The target is a DUF6985 domain-containing protein from Jannaschia.

Target sequence: MTHRETPVRPPIFGGVEVALLEFEPITDDGRAAFDRFMTLPPEALSTTWRHVYAYYRDYHSAVGGEDWLDAQMGVPAGPEAIWAHVRPRSITVRQDYFKTAWFVSLEADCDWEAEHGLNICWRDGTDLVKVGGYDGHVTNDDAYDDPKLANVIYAASSPEFRIYRDERAG

Starting minibinder: SIFVKVTYPKSISLIGLMEARFNIERVARDLFDEGKIKGARLYLQYYDDGYSIDILMKSKEDAKILKEELEKKGFKNIKIE

Computed backbone of the complex, before any changes:
């Protein structure tokens, strides 16, 4: 019914203020994950943008974005330019389904997907594991009930846009 | 597959939907920790006119237990499918 909102400025977002949402008090282990996340510098975004850009490209392709989306948001010059189209709003701290770890989950607005927005999840506060539209999960194997997706960061509808944890291409 | 489905109007805010999902998950987790259900897996579904939080249950008996507990906690618009 009620939740606590605390303004925070994670360094990884370069001074952008977001709300830390607490639907229940954060445990010591959850606080530890949050504290680790708060040590990430802005430079840690570089690998994140590859996956965010892949989400944008996959969505753009699926909806015929050249007909309307390009007019609405413009065409990003490349992966890092995609951040100009993203507005971080809130973070939560929560466990995965099997309670194997604590995650920091970002909920952001993005210019290409107004309904689901952008969700980014870091295992233990630091390990990027999930990018996509908001679906309430912190890993893709939970989101799709498919253990083959345990190492997939962006679970694209088209295989060419799918990105695994160990890949560097977007 | 056996689902408990809790529906919400399109007017619910994103934060409101996130809080609802969190609270439903907490109810299911407490039941699991007490040994009353064998598991629950939550999915968020988007529709033109609203949302649903769908909870995949291990059995019909578990689904009834979750639905009854959610009703006790004040959740509305709950069905088993």

All structures and effects on binding described here were computed, not measured.

## Variant 1: F22N

The call for F22N was that predicted binding fell sharply. In the binder's first helix, F22 had rested against target F23 and E24. With the small, polar asparagine, no reliable complex emerged, suggesting that this patch needed a large nonpolar partner.

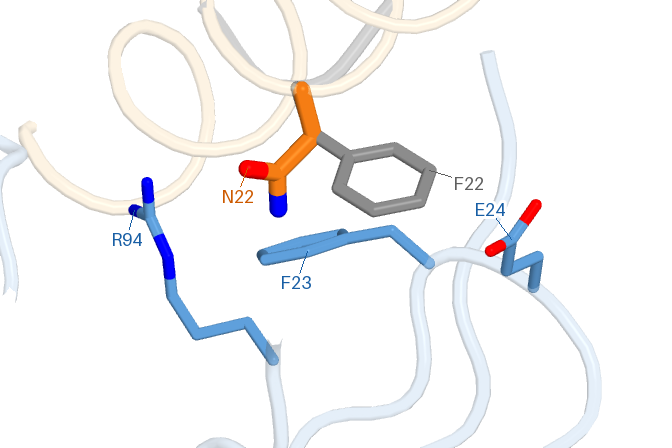
F22N overlaid on the earlier pose near target F23, E24 and R94, with the old side chain gray, the new one orange and target residues blue. Here and below, any dashes link polar atoms that lie close in one sampled model; some don't hold up in repeat predictions, and the text doesn't count them.

## Variant 2: L44N

With L44N in place, the target was predicted to be engaged better. Leucine in the binder's second strand had leaned on target Y134, whereas asparagine only grazed Y134, D135 and G136. The gain may have arisen elsewhere: binder R21 formed hydrogen bonds to target H137 and the D135 backbone and left the like-charged target R94, while binder E19 bonded to the target H3 backbone. This became the baseline.

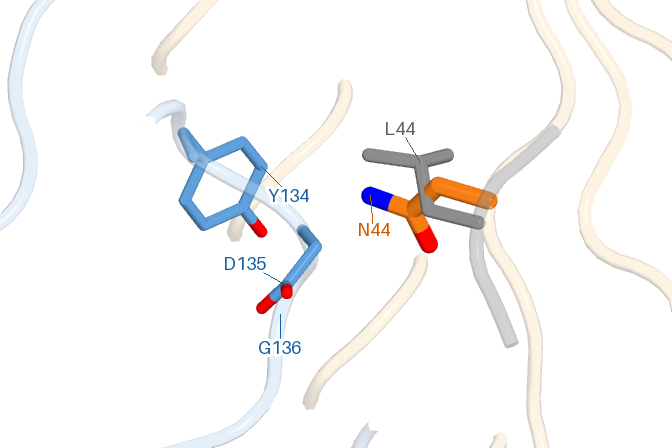
L44N beside target Y134, D135 and G136.

## Variant 3: F22K

The F22K variant was expected to lose much of its affinity. The binder's ring had covered target F23, E24 and R94, and lysine gave no dependable pose. A possible attraction to target E24 apparently could not replace that packing.

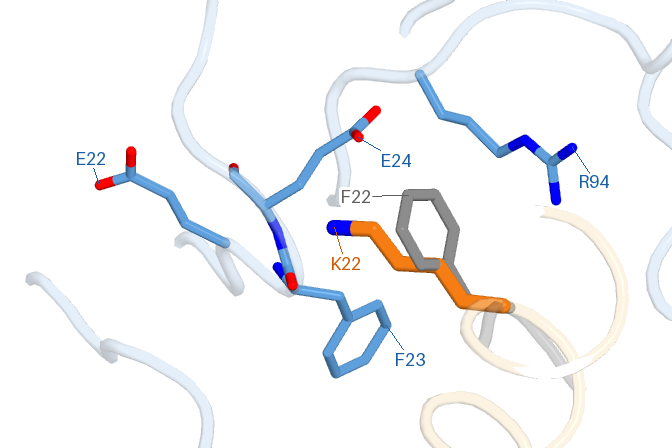
F22K overlaid on the earlier pose near target F23, E24 and R94.

## Variant 4: I15K/F22K/D30E

Next came I15K/F22K/D30E, which badly hurt modelled binding. In the binder's helix, I15 had touched target H3 and L21, while D30 had no steady partner. The complex could not be placed with confidence, but F22K had done that alone, so little was learned about the other mutations.

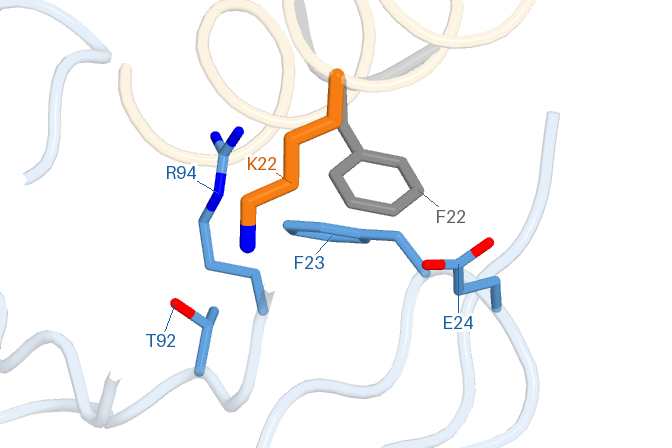
F22K overlaid on the earlier pose near target F23, E24, T92 and R94.

## Variant 5: I15K/M18R/E19K

For I15K/M18R/E19K, predicted binding was far down. Binder M18 had nestled among target F23, E107 and Y134, and binder E19 had hydrogen-bonded to target T2 and H3. No convincing pose remained. Crowding positive charges onto a partly nonpolar helix face was a plausible cause, though no single mutation could be blamed.

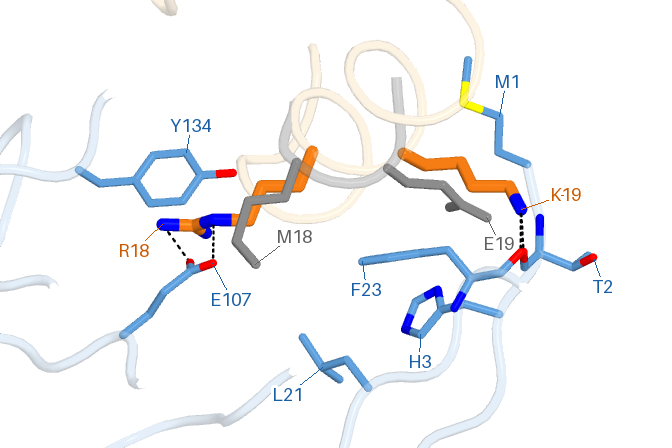
E19K and M18R with target T2, H3, F23, E107 and Y134.

## Variant 6: R26E/N44M/Y46F

With R26E/N44M/Y46F, the modelled target was held less well than by the baseline. R26E turned a salt bridge with target E24 into a meeting of like charges. On the binder's strand, M44 lay against target Y134 and D135, and F46 kept tyrosine's contacts with target E115 and H116. Binder R21 also lost its bonds to target D135 and H137. Repulsion was a likely contributor, but was not isolated.

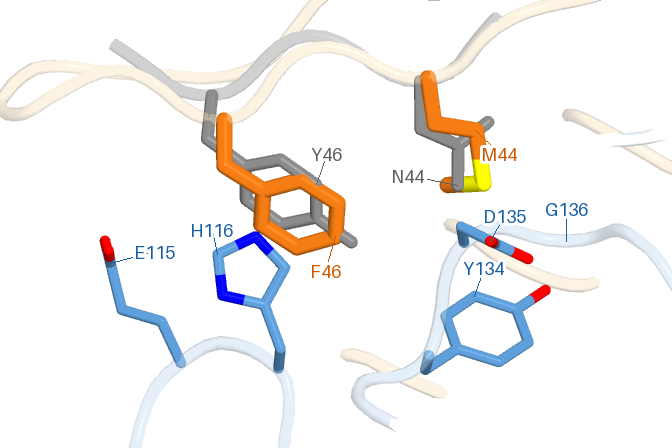
Y46F and N44M with target E115, H116, Y134 and D135.

## Variant 7: I15L

The I15L variant was predicted to lose affinity. Leucine kept the binder's contacts with target H3 and L21 and added F23, so contacts did not explain the loss. Isoleucine's branching may simply have fitted better.

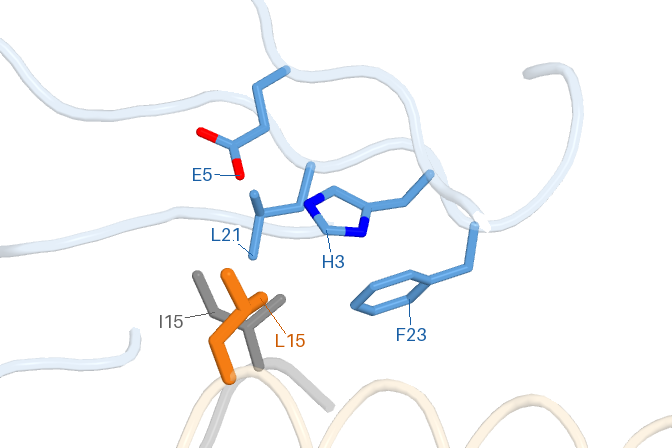
I15L beside target H3, L21 and F23.

## Variant 8: L14R/E19K/Y46F

Turning to L14R/E19K/Y46F, computed binding hardly changed. Binder R14 traded leucine's contact with target Y134 for salt bridges to target E107 and D109 and a bond to the A114 backbone. Binder K19 lost the hydrogen bonds to target H3, while F46 kept its neighbors. Gains and losses may have cancelled, and the baseline stayed.

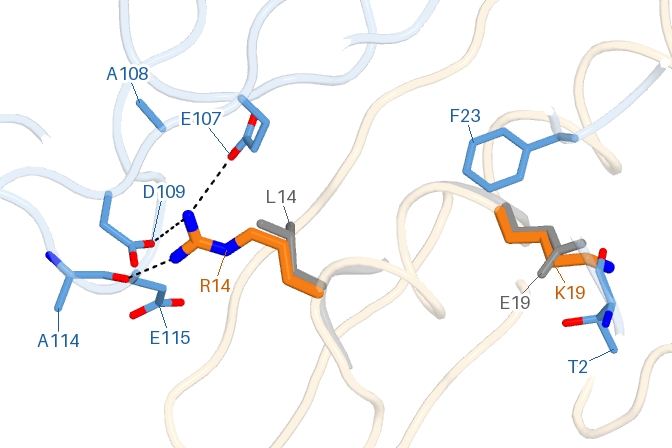
E19K and L14R with target T2, F23, E107, D109 and A114.

## Variant 9: E25Y/R26E/Y43I

The prediction for E25Y/R26E/Y43I was a steep drop in binding. Binder E25 and R26 had formed salt bridges with target R94 and E24, respectively, while binder Y43 only brushed target A143. No trustworthy pose was found, perhaps because the helix had lost its charge complementarity.

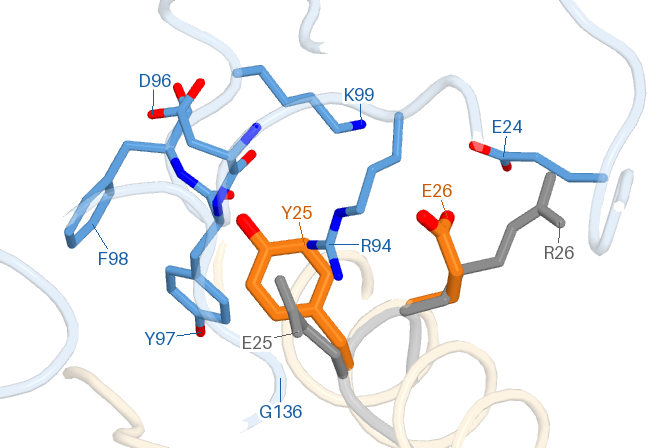
E25Y and R26E overlaid on the earlier pose near target E24, R94 and Y97.

## Variant 10: L42I

With L42I in place, predicted engagement exceeded the baseline's. This binder strand position kept its backbone hydrogen bond to target H137 and now also met target Y97, while binder R29 gained a bond to the target F98 backbone. Isoleucine suits strands and may have seated this one better. The mutation was carried forward.

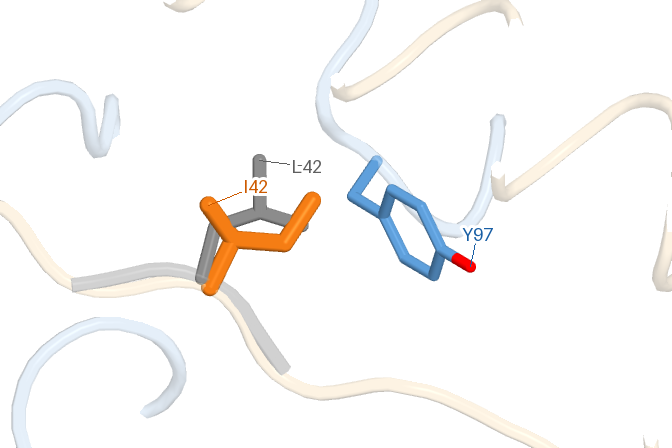
L42I beside target Y97.

## Variant 11: M18K/R21L/R29F

The M18K/R21L/R29F variant was expected to shed a great deal of affinity, and it had no reliable pose. It put a charge between the rings of target F23 and Y134. It also removed the arginines that had bonded to the target backbone, binder R21 at D135 and G136 and binder R29 at Y97 and F98. Any of these could have mattered.

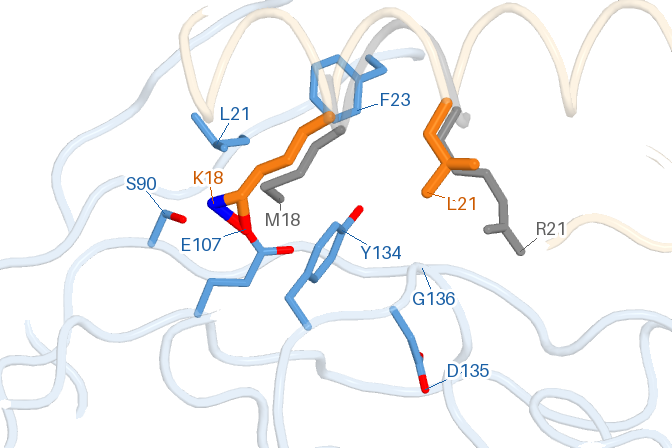
M18K and R21L with target F23, E107, Y134, D135 and G136.

## Variant 12: L14K/G16S/N44L

Next, L14K/G16S/N44L helped predicted binding and became the baseline. Binder K14 retained contact with target Y134 while adding a salt bridge to target E107 and a bond to the H116 backbone. Binder S16, like glycine, had no steady partner, and the restored L44 returned to target Y134. Lysine's long stem and charged tip seemed well matched to this site, but credit could not be assigned. Asparagine 44, helpful earlier, was evidently not essential.

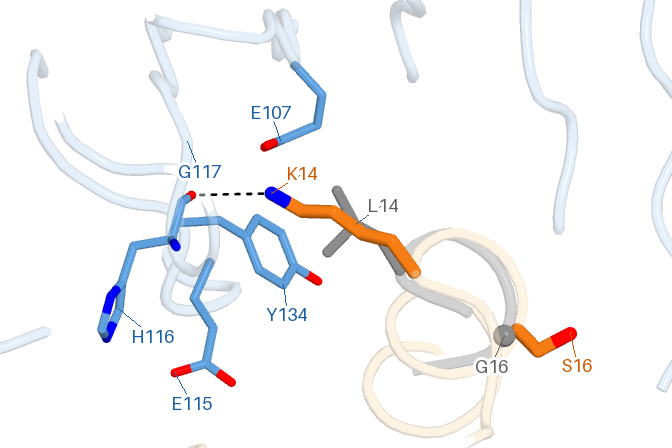
L14K and G16S with target E107, H116 and Y134.

## Variant 13: E25F

The call for E25F was that modelled binding went down. Phenylalanine still touched target Y97 but could not form glutamate's salt bridge with target R94. Binder F22 also lost contact with target R94, and binder I42 with target Y97. The acid probably helped organize this region.

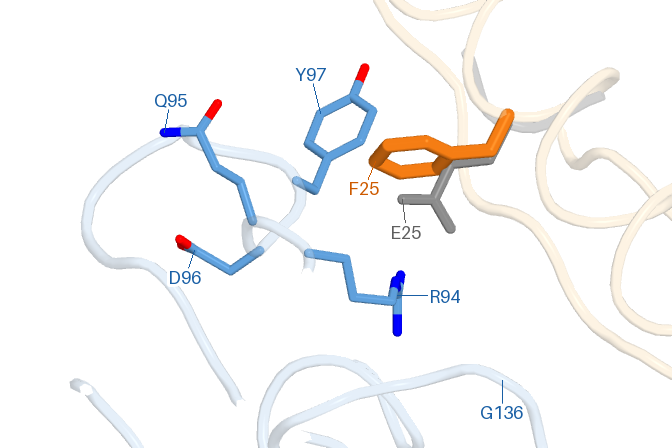
E25F beside target R94 and Y97.

## Variant 14: A28Q

With A28Q, the target was predicted to be engaged about as well as before. Alanine in the binder's helix had scarcely reached target Y97. Glutamine touched and hydrogen-bonded to it, but binder I42 lost its own contact with that ring, possibly an even trade. The mutation was not kept.

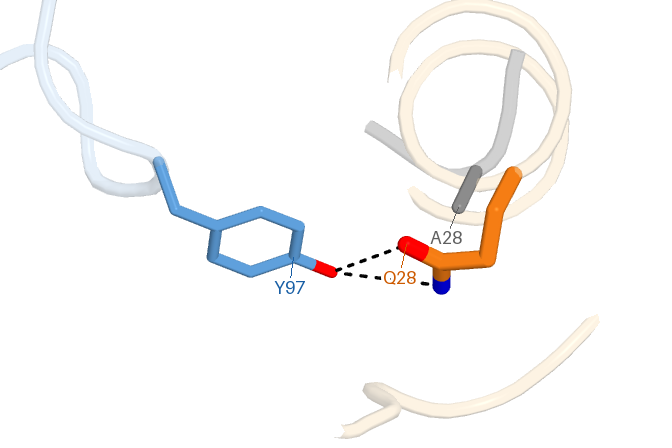
A28Q beside target Y97.

## Variant 15: E19N

The E19N variant had lower predicted affinity. The shorter asparagine still touched target M1 and F23 but lost the hydrogen bonds to the target H3 side chain and backbone, suggesting that glutamate's reach or charge mattered. Binder K14 also slipped off target Y134.

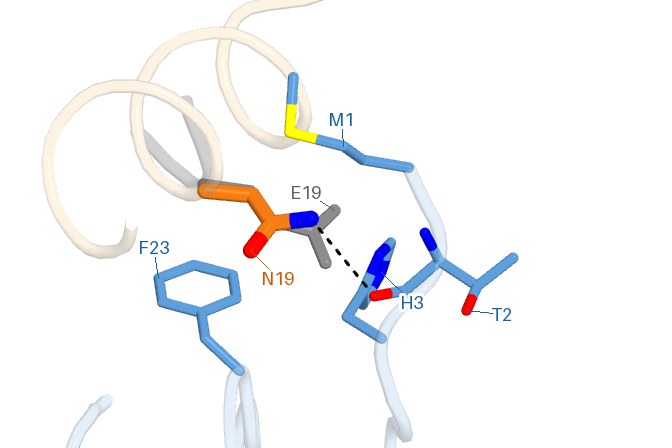
E19N beside target M1, H3 and F23.

## Variant 16: F22I/E25T/R29I

As for F22I/E25T/R29I, it severely hurt computed binding and left no credible pose. The binder gave up its ring against target F23, its salt bridge to target R94 and its bonds to the target Y97 and F98 backbone. Beta-branched residues also favor helices less, which may have compounded the losses.

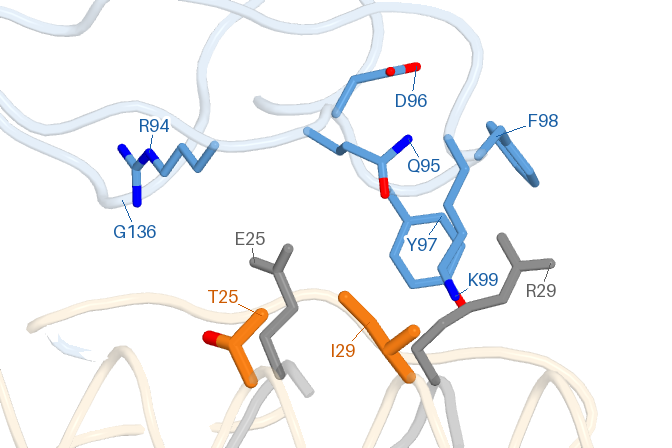
R29I and E25T with target R94, Y97, F98 and K99.

## Variant 17: E19T

For E19T, predicted binding was sharply down, with no dependable complex. Threonine was probably too short to reach target H3 as glutamate had. Its branching may have strained the binder's helix too, which could explain why it fared worse than asparagine.

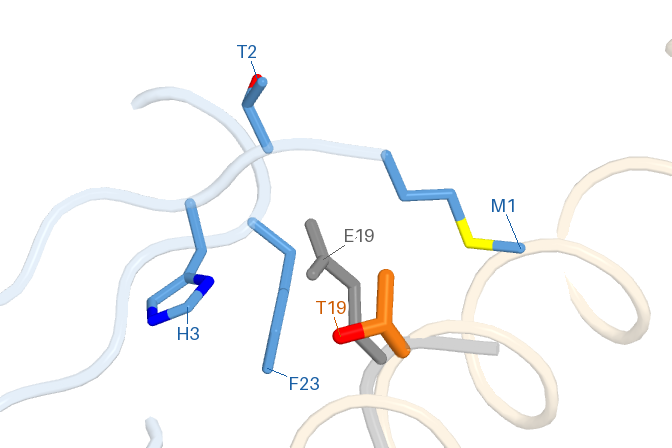
E19T beside target M1, H3 and F23.

## Variant 18: S16N

With S16N in place, modelled engagement roughly matched the baseline's. Serine had made no steady contact, and asparagine only skimmed target M1 and H3, as expected at the edge of an interface. Serine stayed.

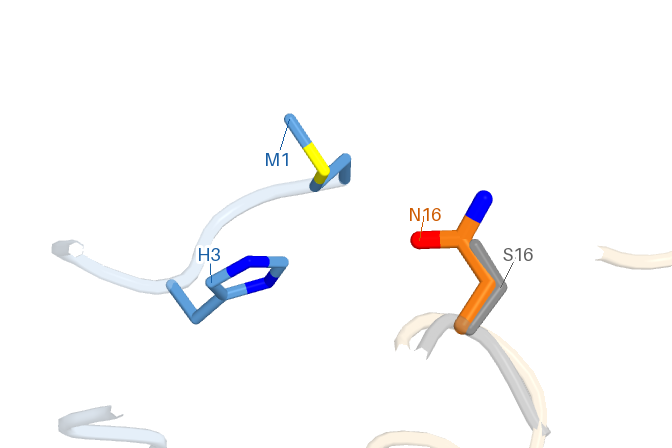
S16N beside target M1 and H3.

## What the target wants

The best design was variant 12, carrying L14K/G16S/L42I relative to the start. Its predicted binding was far better than the starting design's, with a confidently modelled interface.

Final sequence: SIFVKVTYPKSISKISLMEARFNIERVARDLFDEGKIKGARIYLQYYDDGYSIDILMKSKEDAKILKEELEKKGFKNIKIE

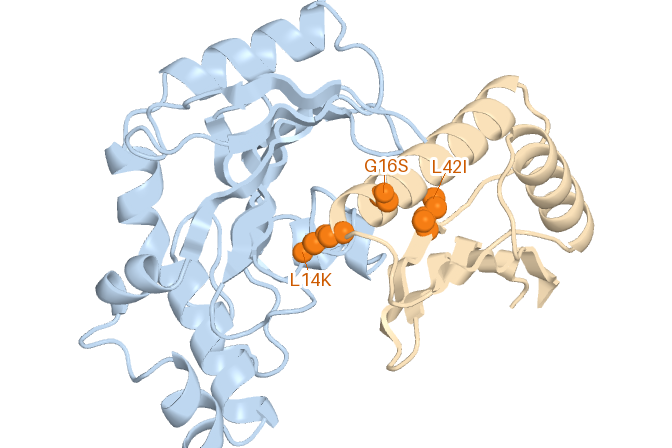
The final complex, with the target pale blue, the binder pale orange and side chains that differ from the start as orange spheres.

The predictions favored a binder helix with a nonpolar center: F22 against target F23, I15 against target H3 and L21, and M18 between target F23 and Y134, though M18 was never changed alone. Around it they favored long polar side chains: E19 for target H3, E25 for target R94 and, on less direct evidence, K14 for target E107 and arginines at 21 and 29 for the target backbone.

On the binder's strand, they favored isoleucine at 42 beside target Y97. Binder R41 paired with target D142 and D145, and binder K10 with target E115, but neither was varied. Binder positions 16 and 28 tolerated the amides tried, and the preference at 44 may have depended on context.

The predictions argued against polar replacements at binder position 22, shorter residues at 19, leucine at 15, losing the acid at 25 and, more tentatively, an acid at 26 facing target E24.